A tyrosine sits amid a run of hydrophobic residues on one strand of an exotoxin from a Buttiauxella species, and a nanobody is modelled against that strand. All structures and binding effects described here are computed predictions, not laboratory measurements.

Target sequence, possibly a single domain: MSLCKSHLHALFYFFSFSACATTKYIDMNLYGVLIAPPVCTIPGNSIIYVDLGDKILNSRINGLNYLTDFSIPLSCTGSPAGVNMSINGTEASFGNKVLKASKDGLGVRFIRNGASQPINSWFAVDYRQSVALQVAPVREAGSVISGGYFNATATVTLQLP

Starting nanobody: QVQLQESGGGLVQAGGSLTLSCAVSGLASRIILVGWFRQAPGKEREFVAAIILRPGKPYYTDSVKGRFTISRDNAKNTVFLQMNSLKPEDTAVYYCAASPSKILFGMNSEGEYSYWGQGTQVTVSS

Computed backbone of the complex, before any changes:
Amino acid sequence: MSLCKSHLHALFYFFSFSACATTKYIDMNLYGVLIAPPVCTIPGNSIIYVDLGDKILNSRINGLNYLTDFSIPLSCTGSPAGVNMSINGTEASFGNKVLKASKDGLGVRFIRNGASQPINSWFAVDYRQSVALQVAPVREAGSVISGGYFNATATVTLQLP
Amino acid sequence: QVQLQESGGGLVQAGGSLTLSCAVSGLASRIILVGWFRQAPGKEREFVAAIILRPGKPYYTDSVKGRFTISRDNAKNTVFLQMNSLKPEDTAVYYCAASPSKILFGMNSEGEYSYWGQGTQVTVSS
Repeated sequence: MSLCKSHLHALFYFFSFSACATTKYIDMNLYGVLIAPPVCTIPGNSIIYVDLGDKILNSRINGLNYLTDFSIPLSCTGSPAGVNMSINGTEASFGNKVLKASKDGLGVRFIRNGASQPINSWFAVDYRQSVALQVAPVREAGSVISGGYFNATATVTLQLP
Repeated sequence: QVQLQESGGGLVQAGGSLTLSCAVSGLASRIILVGWFRQAPGKEREFVAAIILRPGKPYYTDSVKGRFTISRDNAKNTVFLQMNSLKPEDTAVYYCAASPSKILFGMNSEGEYSYWGQGTQVTVSS
């Protein structure tokens, strides 16, 4: 120790500068757990097809009759911070973002948590549960819907933050 | 009760064709969707094709698009799967399935289908 101190005054200055600089520079390596990003999918395809049949009476089309329940299952990997869903389709020319059905003046209203759910609009969902929904046909005021089979088609999209 | 009976399976050489039939009986007028699934030995059952009976709109898995055609005979409550350009990897037991649900979602999911046939064997030799 004393040999190092007295013997290496210039080298000690040079040596002490090296010892302070180089060895500490590797302490701060960042962690290395590579986690795959969360992925959410809808089992099956993303298409909603609504069969309203051929027995819908114009006087009974009021957004409350012909109510039908369904659910949309989700499958996620990882632990997403949140999941948003949107029901997408052609908007009817009437109403507040209702789905256009197969006849002029006829639409499909989506219902979630007891309230109208606009199409083409994002809403938060709990990915650990199936999304419970209802549909009902709705008619433009003053329209008379011609006979035949009635149907409507929509798609579902998911978005992670 | 809704009952499904498949027919038309058999042995065919690669590049050949078969037509599968699914006869729907019982309360057939309640059926909205008919689909075909297949199960190769040691594999999970997989979706092949489906038809929404009104208006007769077909859907296909990617591996069969352009080779298989699903159709219906309105008069006989029968759904057909025309299989062309068959490959050895098409070898499986083919199942017909049906759904009475007025709202269809996940048409390629087995859980959408309430009624199932017994299956018919399709074997494609190389």

Numbering is sequential along each chain, not by an antibody scheme. The tyrosine is target Tyr49. The binder's CDR3 loop pairs backbone to backbone with it and with target Asp51, while CDR2 rests against the same strand. Each trial makes swaps in the baseline, the best binder so far.

## Trial 1

Q: What does P55V do in CDR2?

A: Computed binding goes up, and the swap is kept. Binder Pro55 lies against target Tyr49, whereas valine meets target Tyr149. That new hydrophobic contact may outweigh the loss of binder Arg54's backbone hydrogen bond to Tyr49.

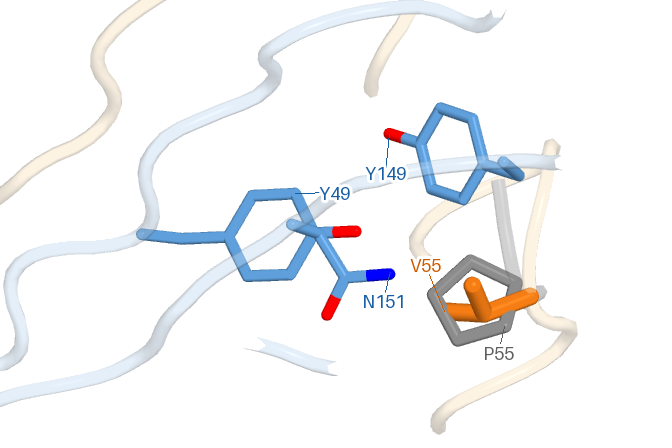
P55V near target Tyr49 and Tyr149, with the old side chain gray, the new one orange and target residues blue. Here and below, any dashes link polar atoms that lie close in one sampled model; the discussion ignores those that don't recur across predictions.

## Trial 2

Q: How does F105T fare in CDR3?

A: Predicted binding holds level, so the baseline stays. Threonine keeps the ring's contact with target Ile48 and trades target Ile72 and Pro73 for Phe70, suggesting that a large aromatic is dispensable here.

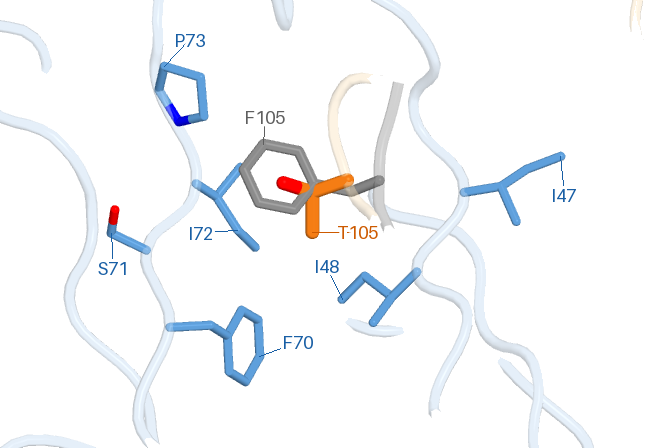
F105T beside target Ile48, Phe70, Ile72 and Pro73.

## Trial 3

Q: What follows from R54K+K102R?

A: The pair is predicted to stabilize the complex and joins the baseline. The salt bridge to target Asp51 passes from binder position 54 to Arg102, which also keeps its backbone bond there. CDR3 may be better placed to meet that charge, though neither swap is tested alone.

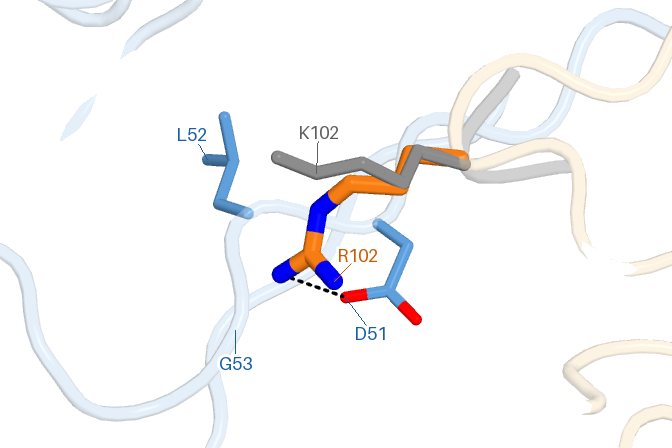
K102R with target Asp51, Leu52 and Gly53.

## Trial 4

Q: What about I103V+F105V+E112M, all in CDR3?

A: This variant is predicted to bind more tightly and becomes the baseline. Binder Val103 still covers target Val50, Thr68 and Phe70 but leaves Val135. Binder Val105 takes a smaller footprint on target Ile48, Phe70 and Ile72, and binder Met112 makes no lasting contact. Valine favors extended backbones and may suit this pairing, but the credit cannot be divided.

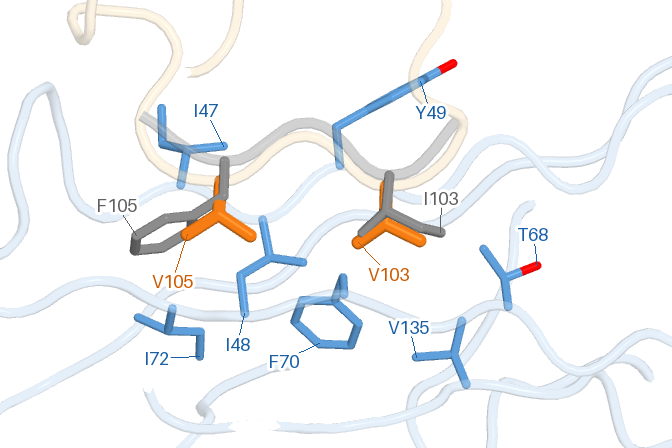
I103V+F105V among target Ile48, Thr68, Phe70 and Ile72.

## Trial 5

Q: Where does K54R+V105I+M107L lead?

A: Computed binding goes down. Binder Arg54 forms a salt bridge with target Asp54, and binder Ile105 trades target Phe70 for Ile42. Binder Leu107 only grazes target Asn45, losing methionine's backbone bond there and its packing against target Ile47 and Tyr49. A looser hold on that strand may be the cost.

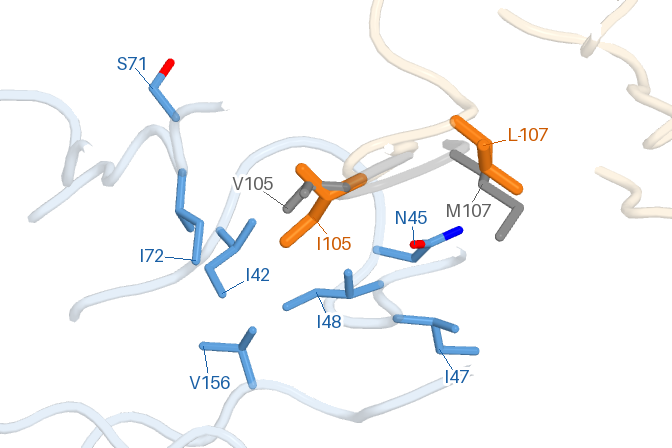
V105I+M107L near target Ile42, Asn45, Ile47 and Ile48.

## Trial 6

Q: What happens when G106F adds a ring to CDR3?

A: The design is expected to be a weaker binder. Phenylalanine reaches target Ile42, Pro43, Ile72 and Pro73, but glycine's backbone bond to target Ile47 disappears, and binder Val105, Met107 and Asn108 all lose contacts. The ring probably displaces the loop.

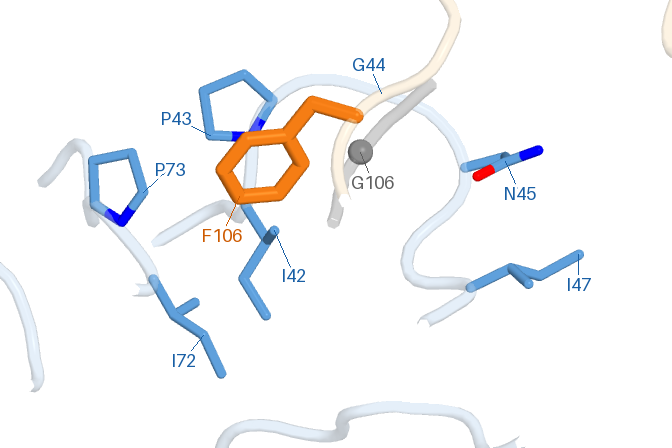
G106F with target Ile42, Pro43, Ile47, Ile72 and Pro73.

## Trial 7

Q: How does L104V+G106Y compare?

A: It scores far below the baseline. Binder Val104 keeps the backbone bond to target Tyr49 but loses leucine's packing against it. Binder Tyr106 touches target Pro73 instead of bonding to Ile47, and hydrogen bonds to target Asn45 vanish. Either swap could contribute.

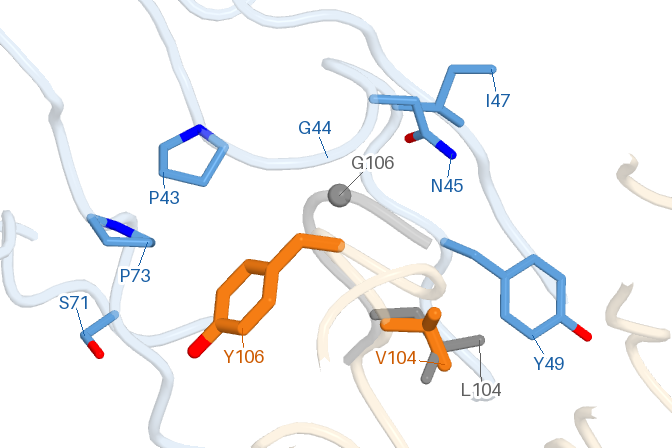
L104V+G106Y near target Asn45, Ile47, Tyr49 and Pro73.

## Trial 8

Q: What comes of I32A+G106R?

A: Computed binding drops sharply. In the baseline, binder Ile32 rests on target Asp51 and binder Gly106 bonds to target Ile47. The variant cannot be placed reliably, so its contacts offer no explanation.

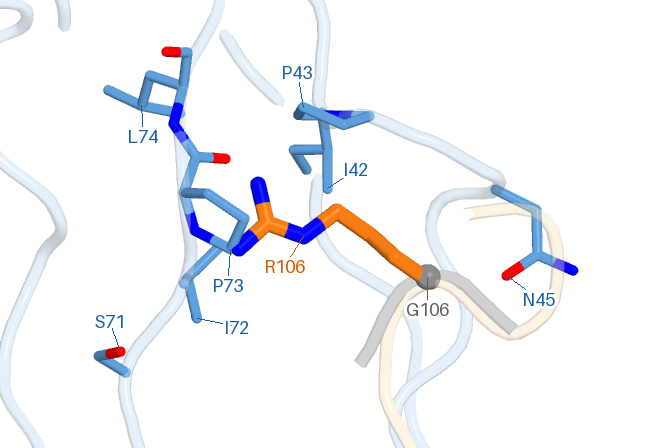
G106R, with the variant laid onto the earlier design's pose, near target Pro43, Asn45 and Pro73.

## Trial 9

Q: And I32F alone, in CDR1?

A: It is predicted to bind much more weakly. Phenylalanine touches target Asp51 just as isoleucine does, and binder Val55 gains contact with target Tyr49. These contacts do not account for the drop.

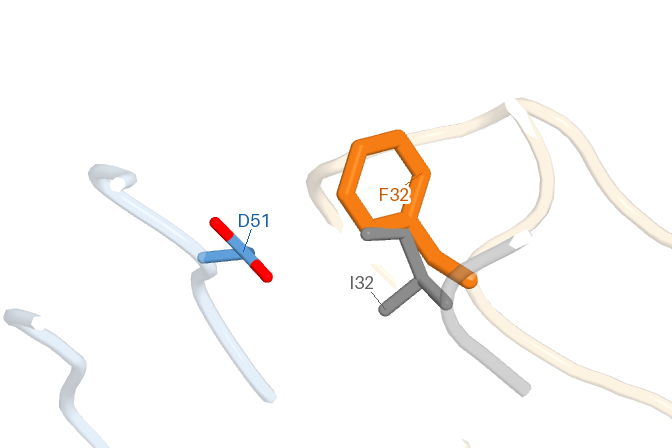
I32F beside target Asp51.

## Trial 10

Q: What do the polar swaps L104T+G106N do?

A: They are predicted to destabilize the complex greatly. The original residues make backbone bonds to target Tyr49 and Ile47, but no dependable arrangement emerges for the variant. Disturbed strand pairing is one possible cause.

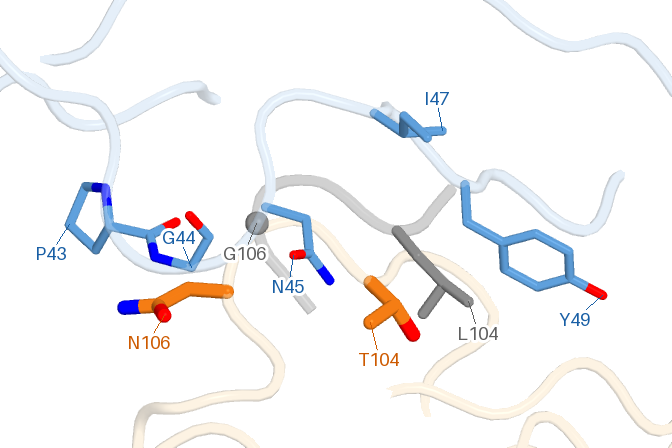
L104T+G106N near target Asn45, Ile47 and Tyr49.

## Trial 11

Q: How does G106N behave by itself?

A: Computed binding falls steeply, again with the binder's placement uncertain, so this swap alone is enough for a large loss. Since aromatic and polar replacements both fare poorly, the loop may need glycine's small size or backbone freedom beside target Ile47.

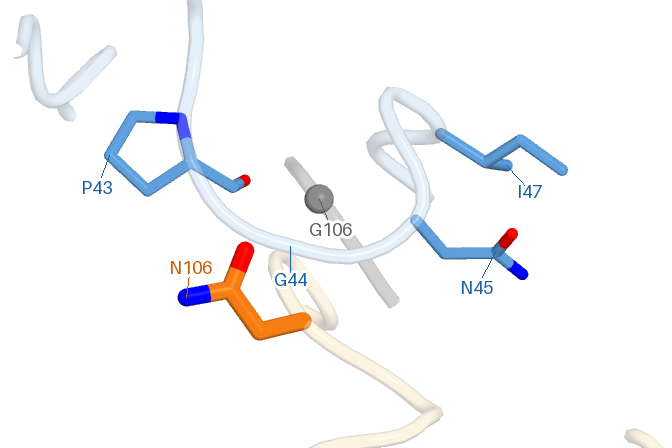
G106N with target Pro43, Gly44, Asn45 and Ile47.

## Trial 12

Q: What is the effect of R102N+L104M+M107L?

A: A much weaker binder is expected. The backbone pairing with target Asp51 and Tyr49 survives. However, binder Asn102 lacks arginine's charge and its hydrogen bond to target Leu52, and binder Leu107 leaves target Ile47 and Tyr49. That repeats trial 5, hinting that methionine's unbranched reach matters at binder position 107.

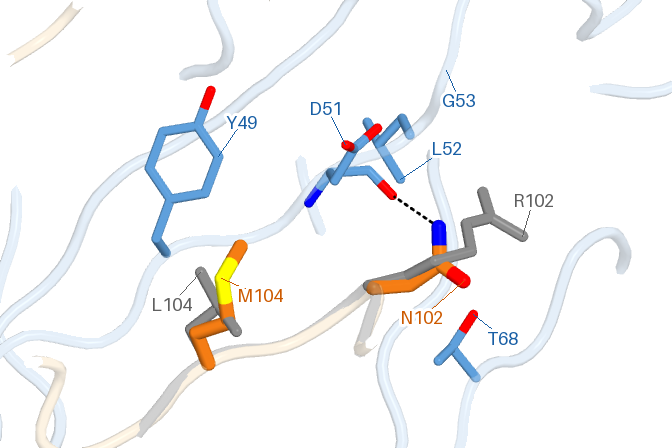
R102N+L104M near target Tyr49, Asp51 and Leu52.

## Trial 13

Q: Does N108K+S109V change anything?

A: It scores about even with the baseline and is not kept. Binder position 108 still lies against target Gly44 and Asn45, and binder position 109 against target Pro43. Asparagine's hydrogen bond to Asn45 goes, as does binder Gly106's bond to target Ile47, at no apparent net cost.

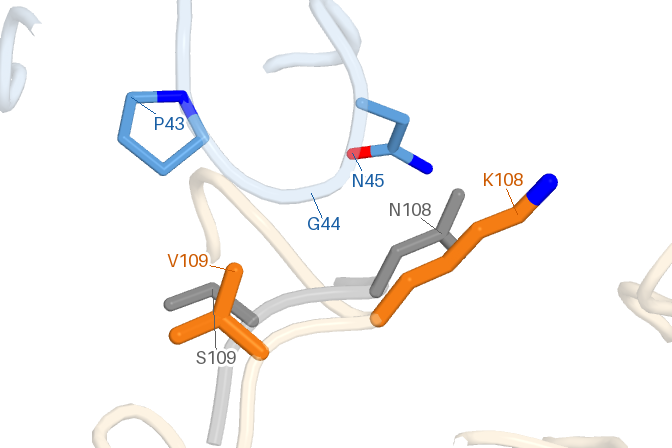
N108K+S109V beside target Pro43, Gly44 and Asn45.

## Trial 14

Q: How does V55I+G106N turn out?

A: Computed binding goes down a long way. Binder Ile55 leaves target Tyr149 and merely brushes target Asp27 and Tyr49, while binder Asn106 meets target Gly44 instead of bonding to Ile47. Contacts around target Asp51 also rearrange. G106N causes a large loss alone, so V55I cannot be judged.

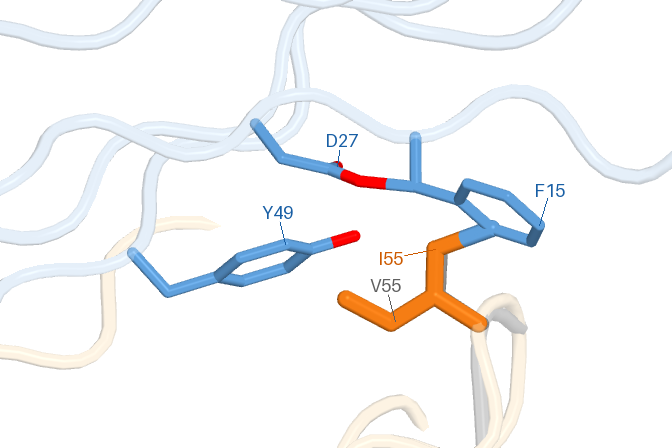
V55I, with the old binder laid onto the new pose, near target Phe15, Asp27 and Tyr49.

## Trial 15

Q: What does N108K do on its own?

A: The design is predicted to bind more tightly and becomes the baseline. Lysine stays against target Gly44 and Asn45 without asparagine's hydrogen bond, and binder Gly106 shifts its backbone bond from target Ile47 to Asn45, perhaps seating the loop better. By comparison, S109V appears to cancel this gain in trial 13.

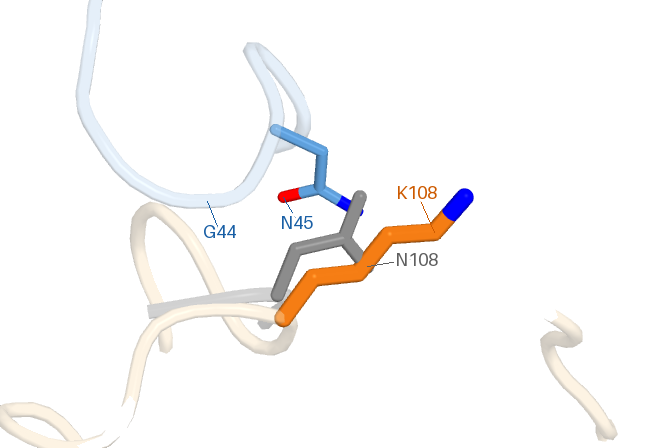
N108K beside target Gly44 and Asn45.

## Trial 16

Q: What does Y59L bring to CDR2?

A: It scores far below the baseline. Tyrosine covers target Ile47, whereas leucine only skims target Asn45. Binder Gly106 and Met107 lose their backbone bonds to Asn45, and binder Val55 leaves target Tyr149, so the ring may brace both loops.

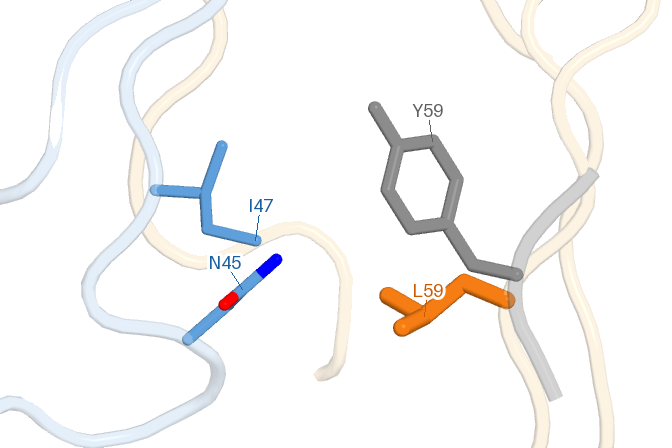
Y59L near target Asn45 and Ile47.

## The resulting design

The best design comes from trial 15. It carries R54K+P55V+K102R+I103V+F105V+N108K+E112M and is predicted to bind far more tightly than the start, with a confidently modelled interface.

Final sequence: QVQLQESGGGLVQAGGSLTLSCAVSGLASRIILVGWFRQAPGKEREFVAAIILKVGKPYYTDSVKGRFTISRDNAKNTVFLQMNSLKPEDTAVYYCAASPSRVLVGMKSEGMYSYWGQGTQVTVSS

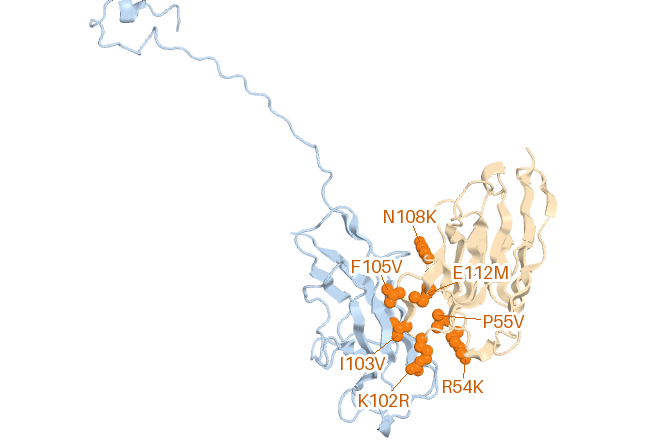
The whole final complex, with the target pale blue, the binder pale orange and side chains that differ from the start as orange spheres.

## What this target wants

The predictions favor a CDR3 that runs along the target strand, with backbone bonds from binder Arg102 to target Asp51, binder Leu104 to target Tyr49, and binder Gly106 and Met107 to target Asn45. Compact valines at binder positions 103 and 105 suit the hydrophobic patch around target Phe70, although they, like Arg102, arrive alongside other swaps. Lysine is favored at binder position 108, with serine kept at 109.

Outside CDR3, the predictions favor binder Val55 against target Tyr149, aromatic binder Tyr59 against target Ile47, and binder Ile32 beside target Asp51. They argue against replacing the binder's Gly106, putting phenylalanine at 32 or leucine at 59, and, less certainly, shortening its Leu104 or exchanging its Met107 for leucine.